Q: The target is the DUF4269 domain-containing protein from Empedobacter.

Target sequence: MMQNFLTIDYLEHGNEIQHNVFHLLRNHQILEKLDTYKPIVIGTIPIEINIENSDIDIIGETSNFENATNHLTENFSHYFEFKINQLINNNEICLTCNFRIDTFEIEIYLENKIPTEQNAYRHMLIEAKLLEKFDEPFKNKIIELKKNGYKTEPAFAKVLELKGNPYLALLEYEVD

Starting binder: VDFDDFDPRYIISRNKDKKSKDNEDYFTLRETDDDGSYEFKLTYDEAKEFLSKQGLPFVFPKKR

The two are predicted to dock like this:
Amino acid sequence: MMQNFLTIDYLEHGNEIQHNVFHLLRNHQILEKLDTYKPIVIGTIPIEINIENSDIDIIGETSNFENATNHLTENFSHYFEFKINQLINNNEICLTCNFRIDTFEIEIYLENKIPTEQNAYRHMLIEAKLLEKFDEPFKNKIIELKKNGYKTEPAFAKVLELKGNPYLALLEYEVD
Amino acid sequence: VDFDDFDPRYIISRNKDKKSKDNEDYFTLRETDDDGSYEFKLTYDEAKEFLSKQGLPFVFPKKR
């Protein structure tokens, strides 16, 4: 059964880090403040391949980046290490908003695309399916590569012996 | 989010200038091309003008 990642209820009763993330997000009303962006928590914590000091990653959608910048600043600029970046890739805009609460770095990523169509969500779903399909040694290989400095998608691509750009190759991988 | 997934041409950041009397922030523009990455320190007006010449909006508000 594939986990429903569109809400965070599953984090409350998960492992220790997932439980801490659930309460951090709830206590600071992070997702409530991001509601207009249709936020989804993604990354390694939802699929239990996080390592020490893993970030809390949240993706969302906006078509008005100036309003989003103001809104993020209004809601989050009082947190430590608050920073907003404007990124330009292929003449498209996206935003990142980073800050720190307790031991966690929080990263919010906004682009003008439905969140379930964003690469971060698609990668997480494929990675979750692979972790369910394969065994504990497979998962342990992924975690060891990440501890040695590999990013997540490159780690999966290395274990699966995929060729070319890891991020593209993983999106095209057929799990069944 | 893993930004190694894409290779943005420009990254623009607002930075606080702790020495500024007027609480004026400066901006960092990181440009990446085939020869590598370059970083420039810009004023608000310079960053806004740079993006305007590219036909792109500048998403940072001017303070005050």
């Amino acid at each position: 059964m594939m986990q429903n990642f569109l809400t965070i209820d599953y984090l409350e009763h998960g492992n220790e880090i997932q439980h801490n993330v659930f309460h951090l997000l709830r206590n600071h009303q992070i997702l409530e403040k991001l509601d207009t962006y249709k936020p989804i928590v993604i990354g390694t914590i939802p699929i239990e391949i996080n390592i020490e000091n893993s970030d809390i990653d949240i993706i969302g959608e906006t078509s008005n980046f100036e309003n989003a910048t103001n809104h993020l600043t209004e809601n989050f600029s009082h947190y430590f290490e608050f920073k907003i970046n404007q990124l330009i890739n292929n003449n498209e805009i996206c935003l990142t908003c980073n800050f720190r609460i307790d031991t966690f770095e929080i990263e919010i990523y906004l682009e003008n695309k439905i969140p379930t169509e964003q690469n971060a969500y698609r990668h997480m779903l494929i990675e979750a399916k692979l972790l369910e399909k394969f065994d504990e040694p497979f998962k342990n290989k992924i975690i060891e590569l990440k501890k040695n400095g590999y990013k997540t998608e490159p780690a999966f691509a290395k274990v699966l012996e995929l060729k070319g750009n890891p991020y593209l190759a993983l999106l095209e991988y057929e799990v069944d | 989010v893993d930004f190694d997934d894409f290779d943005p041409r420009y990254i623009i950041s607002r930075n606080k200038d702790k020495k500024s009397k007027d609480n004026e922030d400066y901006f960092t523009l990181r440009e990446t091309d085939d020869d590598g990455s370059y970083e420039f320190k810009l004023t608000y007006d310079e960053a806004k003008e740079f993006l305007s010449k590219q036909g792109l909006p500048f998403v940072f508000p001017k303070k005050r």

A: All structures and effects discussed here come from computer predictions, and none has been confirmed by experiment.

Q: The first variant is R14K, in the binder's first strand, where the arginine only grazes target I84. What happens?

A: The change is predicted to be tolerated, with no real gain or loss. Lysine grazes I84 in the same way, so exchanging one long, positive side chain for another probably matters little here. The starting binder remains the best design so far.

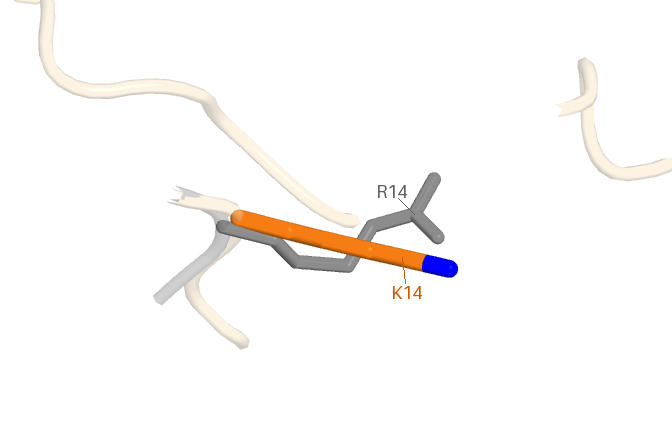
R14K, with no target residue near enough to draw; close-ups show old side chains in gray, new ones in orange and target residues in blue. Only one of the repeated predictions is pictured each time, with dashes for its possible hydrogen bonds; a bond that most other predictions lack is treated as absent in the text.

Q: What about D2E/F3S/L51Y? In the binder's opening loop, D2 lies against target K151, hydrogen-bonds to Y167 and sits near the like-charged E153, while F3 rests on target L87 and T96. L51, in the binder's helix, brushes target Q86.

A: This variant comes out behind in the prediction and is dropped. The binder has no reliable placement, so new contacts cannot be described. Losing the phenylalanine's nonpolar surface or crowding the helix with tyrosine could be responsible, but the changes cannot be separated.

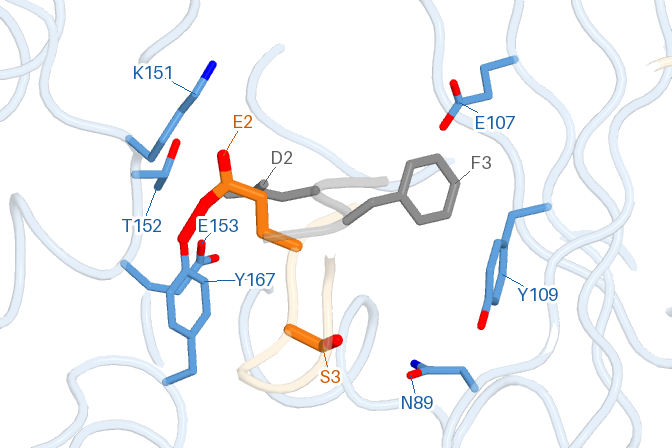
D2E and F3S, with target residues including K151, E153 and Y167.

Q: Binder R9, in the first strand, makes a backbone-to-backbone hydrogen bond with target I88. How does R9S fare?

A: The calculation finds little difference, and the change is not kept. Serine preserves that bond, although binder D5 loses its hydrogen bond to target N119. Pairing through the main chain apparently does not need arginine's length or charge.

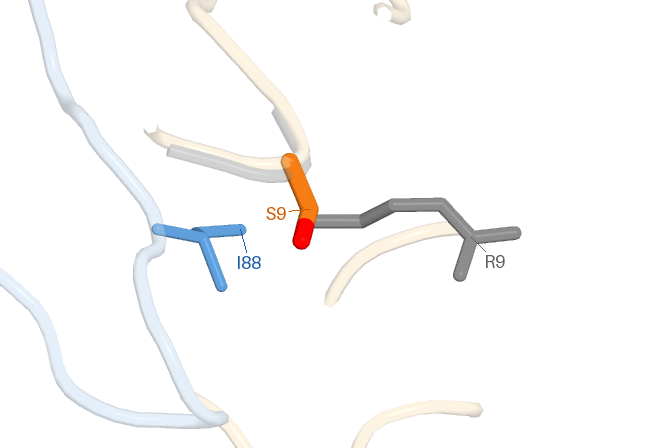
R9S beside target I88.

Q: Binder L56 sits in a loop after the helix, against target I88. What does L56F do?

A: It is favored by the calculation and gives a new best design so far. Phenylalanine keeps the I88 contact and also reaches target N91, suggesting that a broader nonpolar side chain covers this surface better. Elsewhere, binder D7 gains a backbone hydrogen bond to target N89 and binder V59 meets target E66, while binder D2 and F3 let go of target Y167 and L87, respectively.

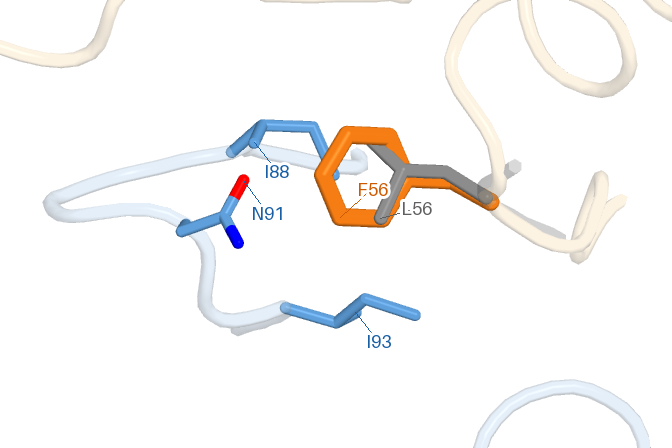
L56F with target I88, N91 and I93.

Q: With F56 in place, what comes of R9Q, at the residue whose backbone pairs with target I88?

A: It comes out level in the prediction, so arginine stays. Glutamine keeps the pairing and adds hydrogen bonds to target N91 and the backbone of N90, while binder D2 regains its bond to target Y167. The added bonds may bring little because exposed polar groups already have water as a partner.

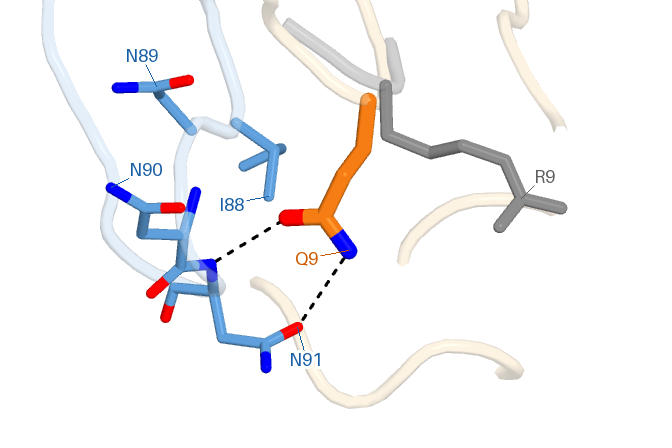
R9Q with target I88, N89, N90 and N91.

Q: Next is D2Y/F3R/P61S, all in binder loops. At this stage D2 touches target K151, F3 touches target A120, and P61 only skims target T69 and N70. What is the result?

A: The combination is predicted to be advantageous, and all three changes are carried forward. Y2 lies against target E107 and Y109, R3 has no lasting partner, and S61 skims target N70. Binder F60 loses contact with target Q86. The tyrosine's packing or a less negative opening loop might help, but no single change can be credited.

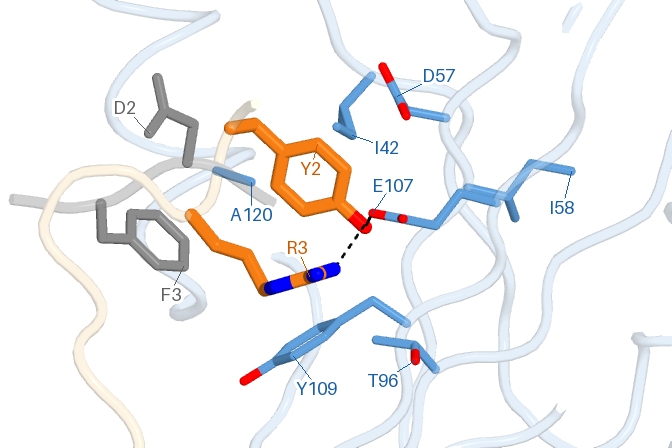
D2Y and F3R, with target residues including T96, E107, Y109 and A120.

Q: Binder P8, just before the first strand, rests on target L87 and N89. How about P8Q?

A: It is strongly disfavored by the calculation and is discarded. Glutamine hydrogen-bonds to N89 but leaves L87. Binder F6 moves from target N89 and C94 to N165, and binder D7 trades its backbone bond to target N89 for one to N90. Proline's rigid ring probably holds the loop in a shape that suits this surface, and a new hydrogen bond does not compensate.

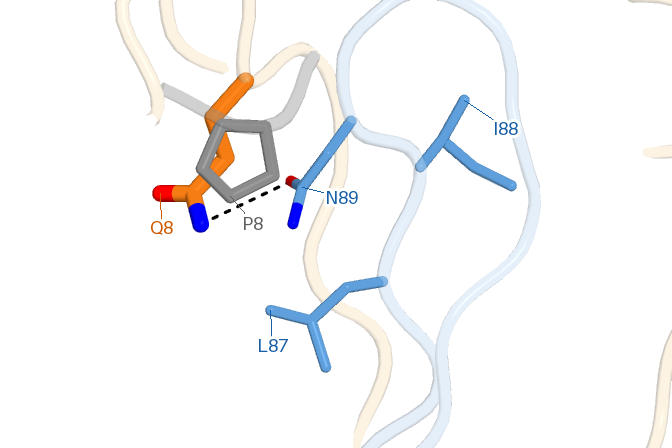
P8Q with target L87, I88 and N89.

Q: R9 still pairs with the backbone of target I88. What does R9Q do now that Y2, R3 and S61 are present?

A: Again the prediction is essentially unchanged, and R9 is retained. Glutamine keeps the pairing and hydrogen-bonds to target N91. With arginine, serine and glutamine performing alike, the backbone seems to be what counts here.

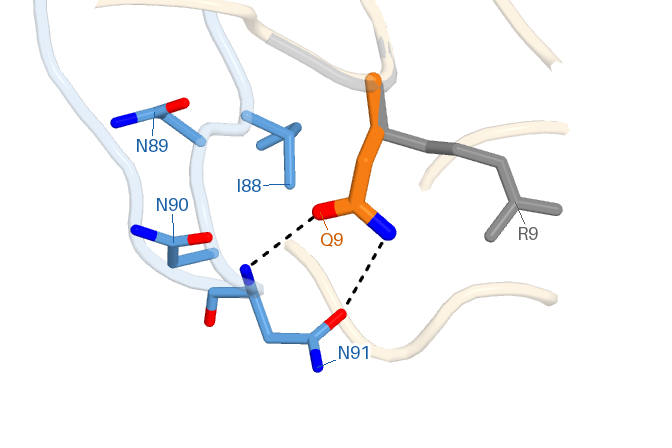
R9Q alongside target I88, N89, N90 and N91.

Q: Binder R3, in the opening loop, has no consistent contact with the target. What about R3N?

A: Asparagine is predicted to be tolerated but offers no advantage, so it is not adopted. It finds no stable partner either, which suggests that a positive charge here is dispensable.

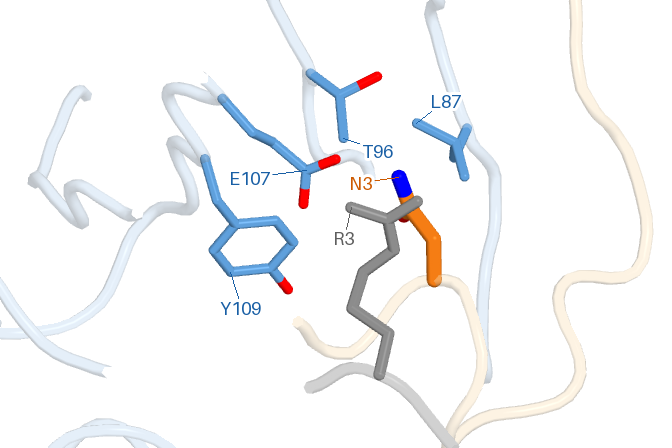
R3N with target L87, T96, E107 and Y109.

Q: Binder L51, in the helix, makes only glancing contact with target Q86 and I88. How does L51K turn out?

A: It comes out far behind in the prediction, and leucine stays. The binder can no longer be placed with confidence. Such light contacts hardly explain the loss, so leucine may instead support the binder's own fold next to the interface, where a charge would be costly. The earlier variant containing L51Y fits that idea, though it had other changes too.

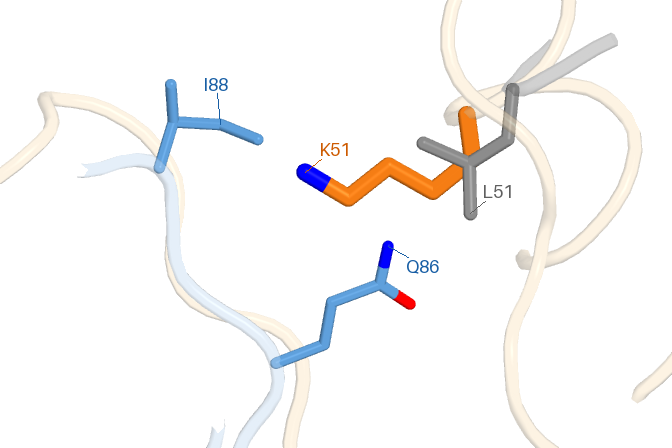
L51K near target Q86 and I88.

Q: V1A shortens the binder's first residue, which now has no regular contact with the target. Does it matter?

A: The calculation is indifferent, and valine is kept. Alanine makes no lasting contact either, as might be expected at a loose chain end.

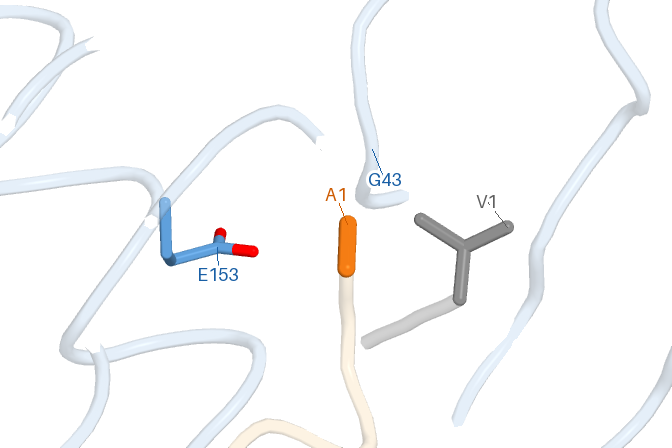
V1A with target G43 and E153, the old binder overlaid on the new pose.

Q: Y2D restores the original aspartate in place of the binder tyrosine lying against target E107 and Y109. What follows?

A: The reversal is predicted to be tolerated, with about the same result, and Y2 remains. Aspartate gives up both contacts and merely brushes target E153. The tyrosine's packing therefore seems unnecessary, and is unlikely by itself to explain the gain from D2Y/F3R/P61S.

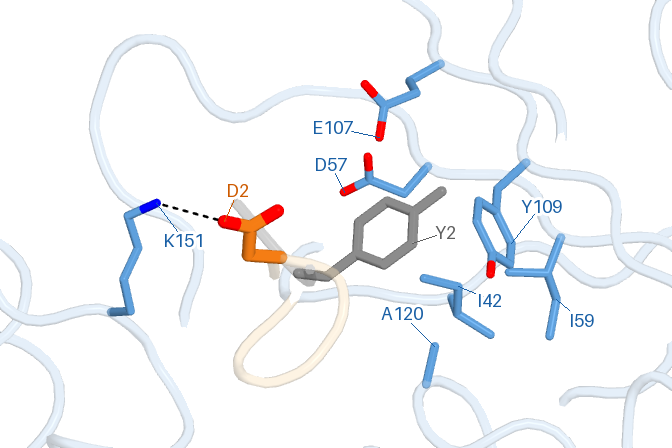
Y2D, with target residues including E107, Y109 and K151.

Q: Consider P8D/Y10H/I12F. Binder P8 contacts target L87 and N89. In the first strand, Y10 and I12 lie against target I88 and Q86, respectively, and pair with their backbones. How does this variant do?

A: It is predicted to be highly damaging, and none of it is kept. Both backbone pairings survive and H10 still touches I88, but F12 loses the packing on Q86 and D8 retains only L87. As with P8Q, binder F6 leaves target N89 and C94, and binder D7 loses its bond to N89. That resemblance points to the missing proline, although the strand changes may contribute.

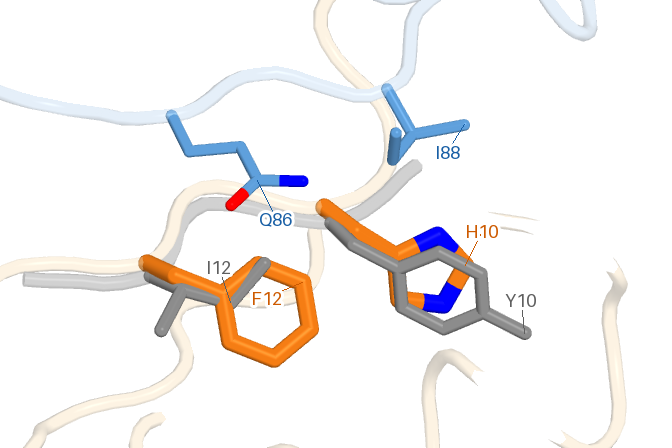
Y10H and I12F with target Q86 and I88.

Q: Binder K16, in the loop after the first strand, has no settled contact with the target. What does K16F bring?

A: It comes out ahead in the prediction and becomes part of the best design so far. Phenylalanine settles against target T73, F82 and I84. The likely reason is that its ring covers a largely nonpolar patch that the charged lysine left unused. The opening loop also shifts, with binder D4 reaching target N119 and H123 and binder D5 leaving target Y167.

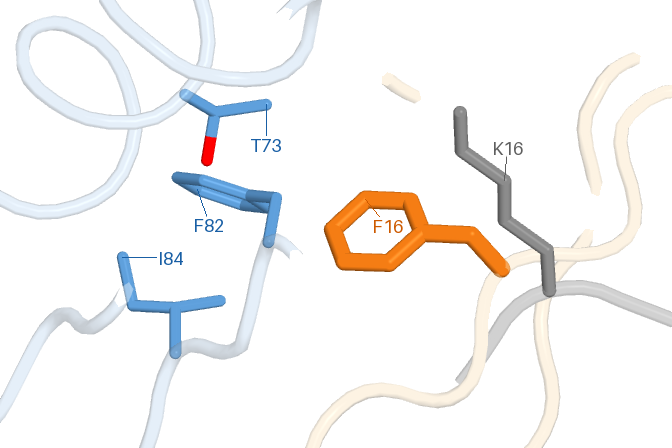
K16F with target T73, F82 and I84, the old binder overlaid on the new pose.

Q: With F16 present, binder P8 still sits on target L87 and N89. What is the effect of P8Q here?

A: The calculation again disfavors it heavily, so proline stays. This time glutamine keeps L87 and loses N89, while binder F6 slips off target L87 and touches N165. The details differ, but every variant lacking this proline disturbs F6, supporting a role in shaping the loop.

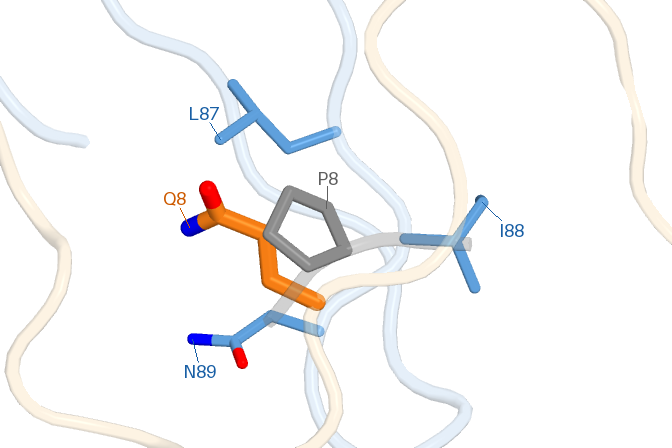
P8Q beside target L87, I88 and N89.

Q: What about F6L/R30K/F40Y? Binder F6, in the opening loop, contacts target L87, N89 and C94. R30 and F40, in the binder's second and third strands, have no persistent target contacts.

A: The variant is favored by the calculation, and all three changes are kept. L6 touches target N89 and Y109, while K30 and Y40 remain without steady partners. Binder D4 moves from target N119 and H123 to K151, and binder D5 returns to target Y167. Leucine may let the loop sit better, but the other changes could act through the binder's fold, so the cause is unresolved.

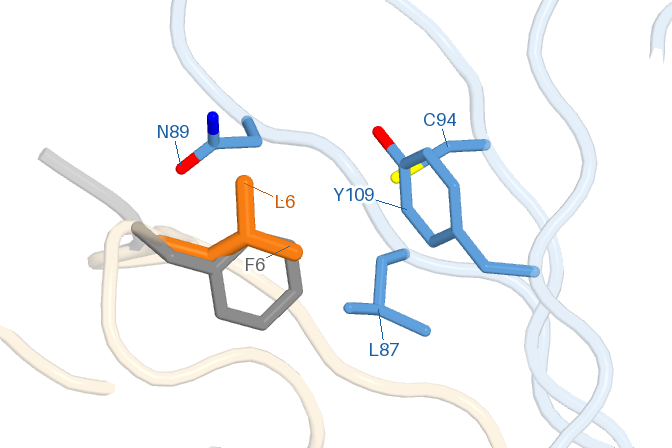
F6L with target L87, N89, C94 and Y109.

Q: Which design is best overall?

A: That last variant, which carries D2Y/F3R/F6L/K16F/R30K/F40Y/L56F/P61S. It comes out far ahead of the starting binder in the prediction, with a confidently modelled interface.

Final binder: VYRDDLDPRYIISRNFDKKSKDNEDYFTLKETDDDGSYEYKLTYDEAKEFLSKQGFPFVFSKKR

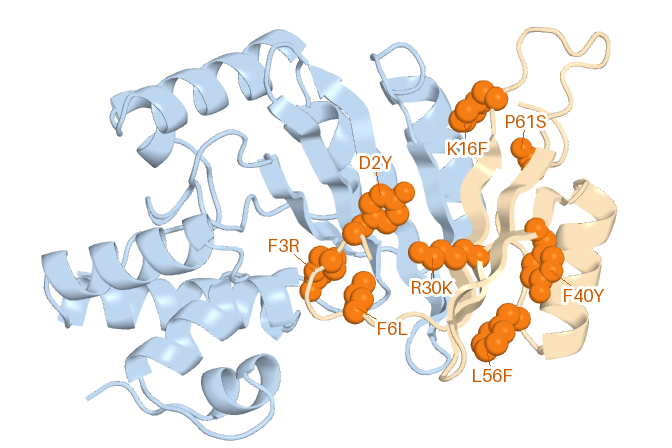
The whole final complex, with the target in pale blue, the binder in pale orange and side chains that differ from the start as orange spheres.

Q: What does this target want from a binder?

A: The predictions favor a strand laid along the target's own, with binder R9 and Y10 pairing through their backbones with target I88, binder I12 with target Q86, and binder R14 with target I84. The side chains tried at 9 and 14 make little difference, while Y10 and I12 also provide packing.

Around that strand, they favor large nonpolar rings: binder F16 on target T73, F82 and I84, and binder F56 on target I88 and N91. Each is supported by a single change. Binder P57, V59 and F60 add nonpolar contacts around target T69, Q86 and I93, though they are never varied.

The calculations also favor proline at binder position 8, against target L87 and N89, and leucine at 51. Leucine at 6 is favored only as part of a combination, and positions 1 to 3 appear permissive in single changes. The things to avoid are a flexible polar residue in place of P8, a positive charge at 51, and relying on extra surface hydrogen bonds to raise predicted affinity.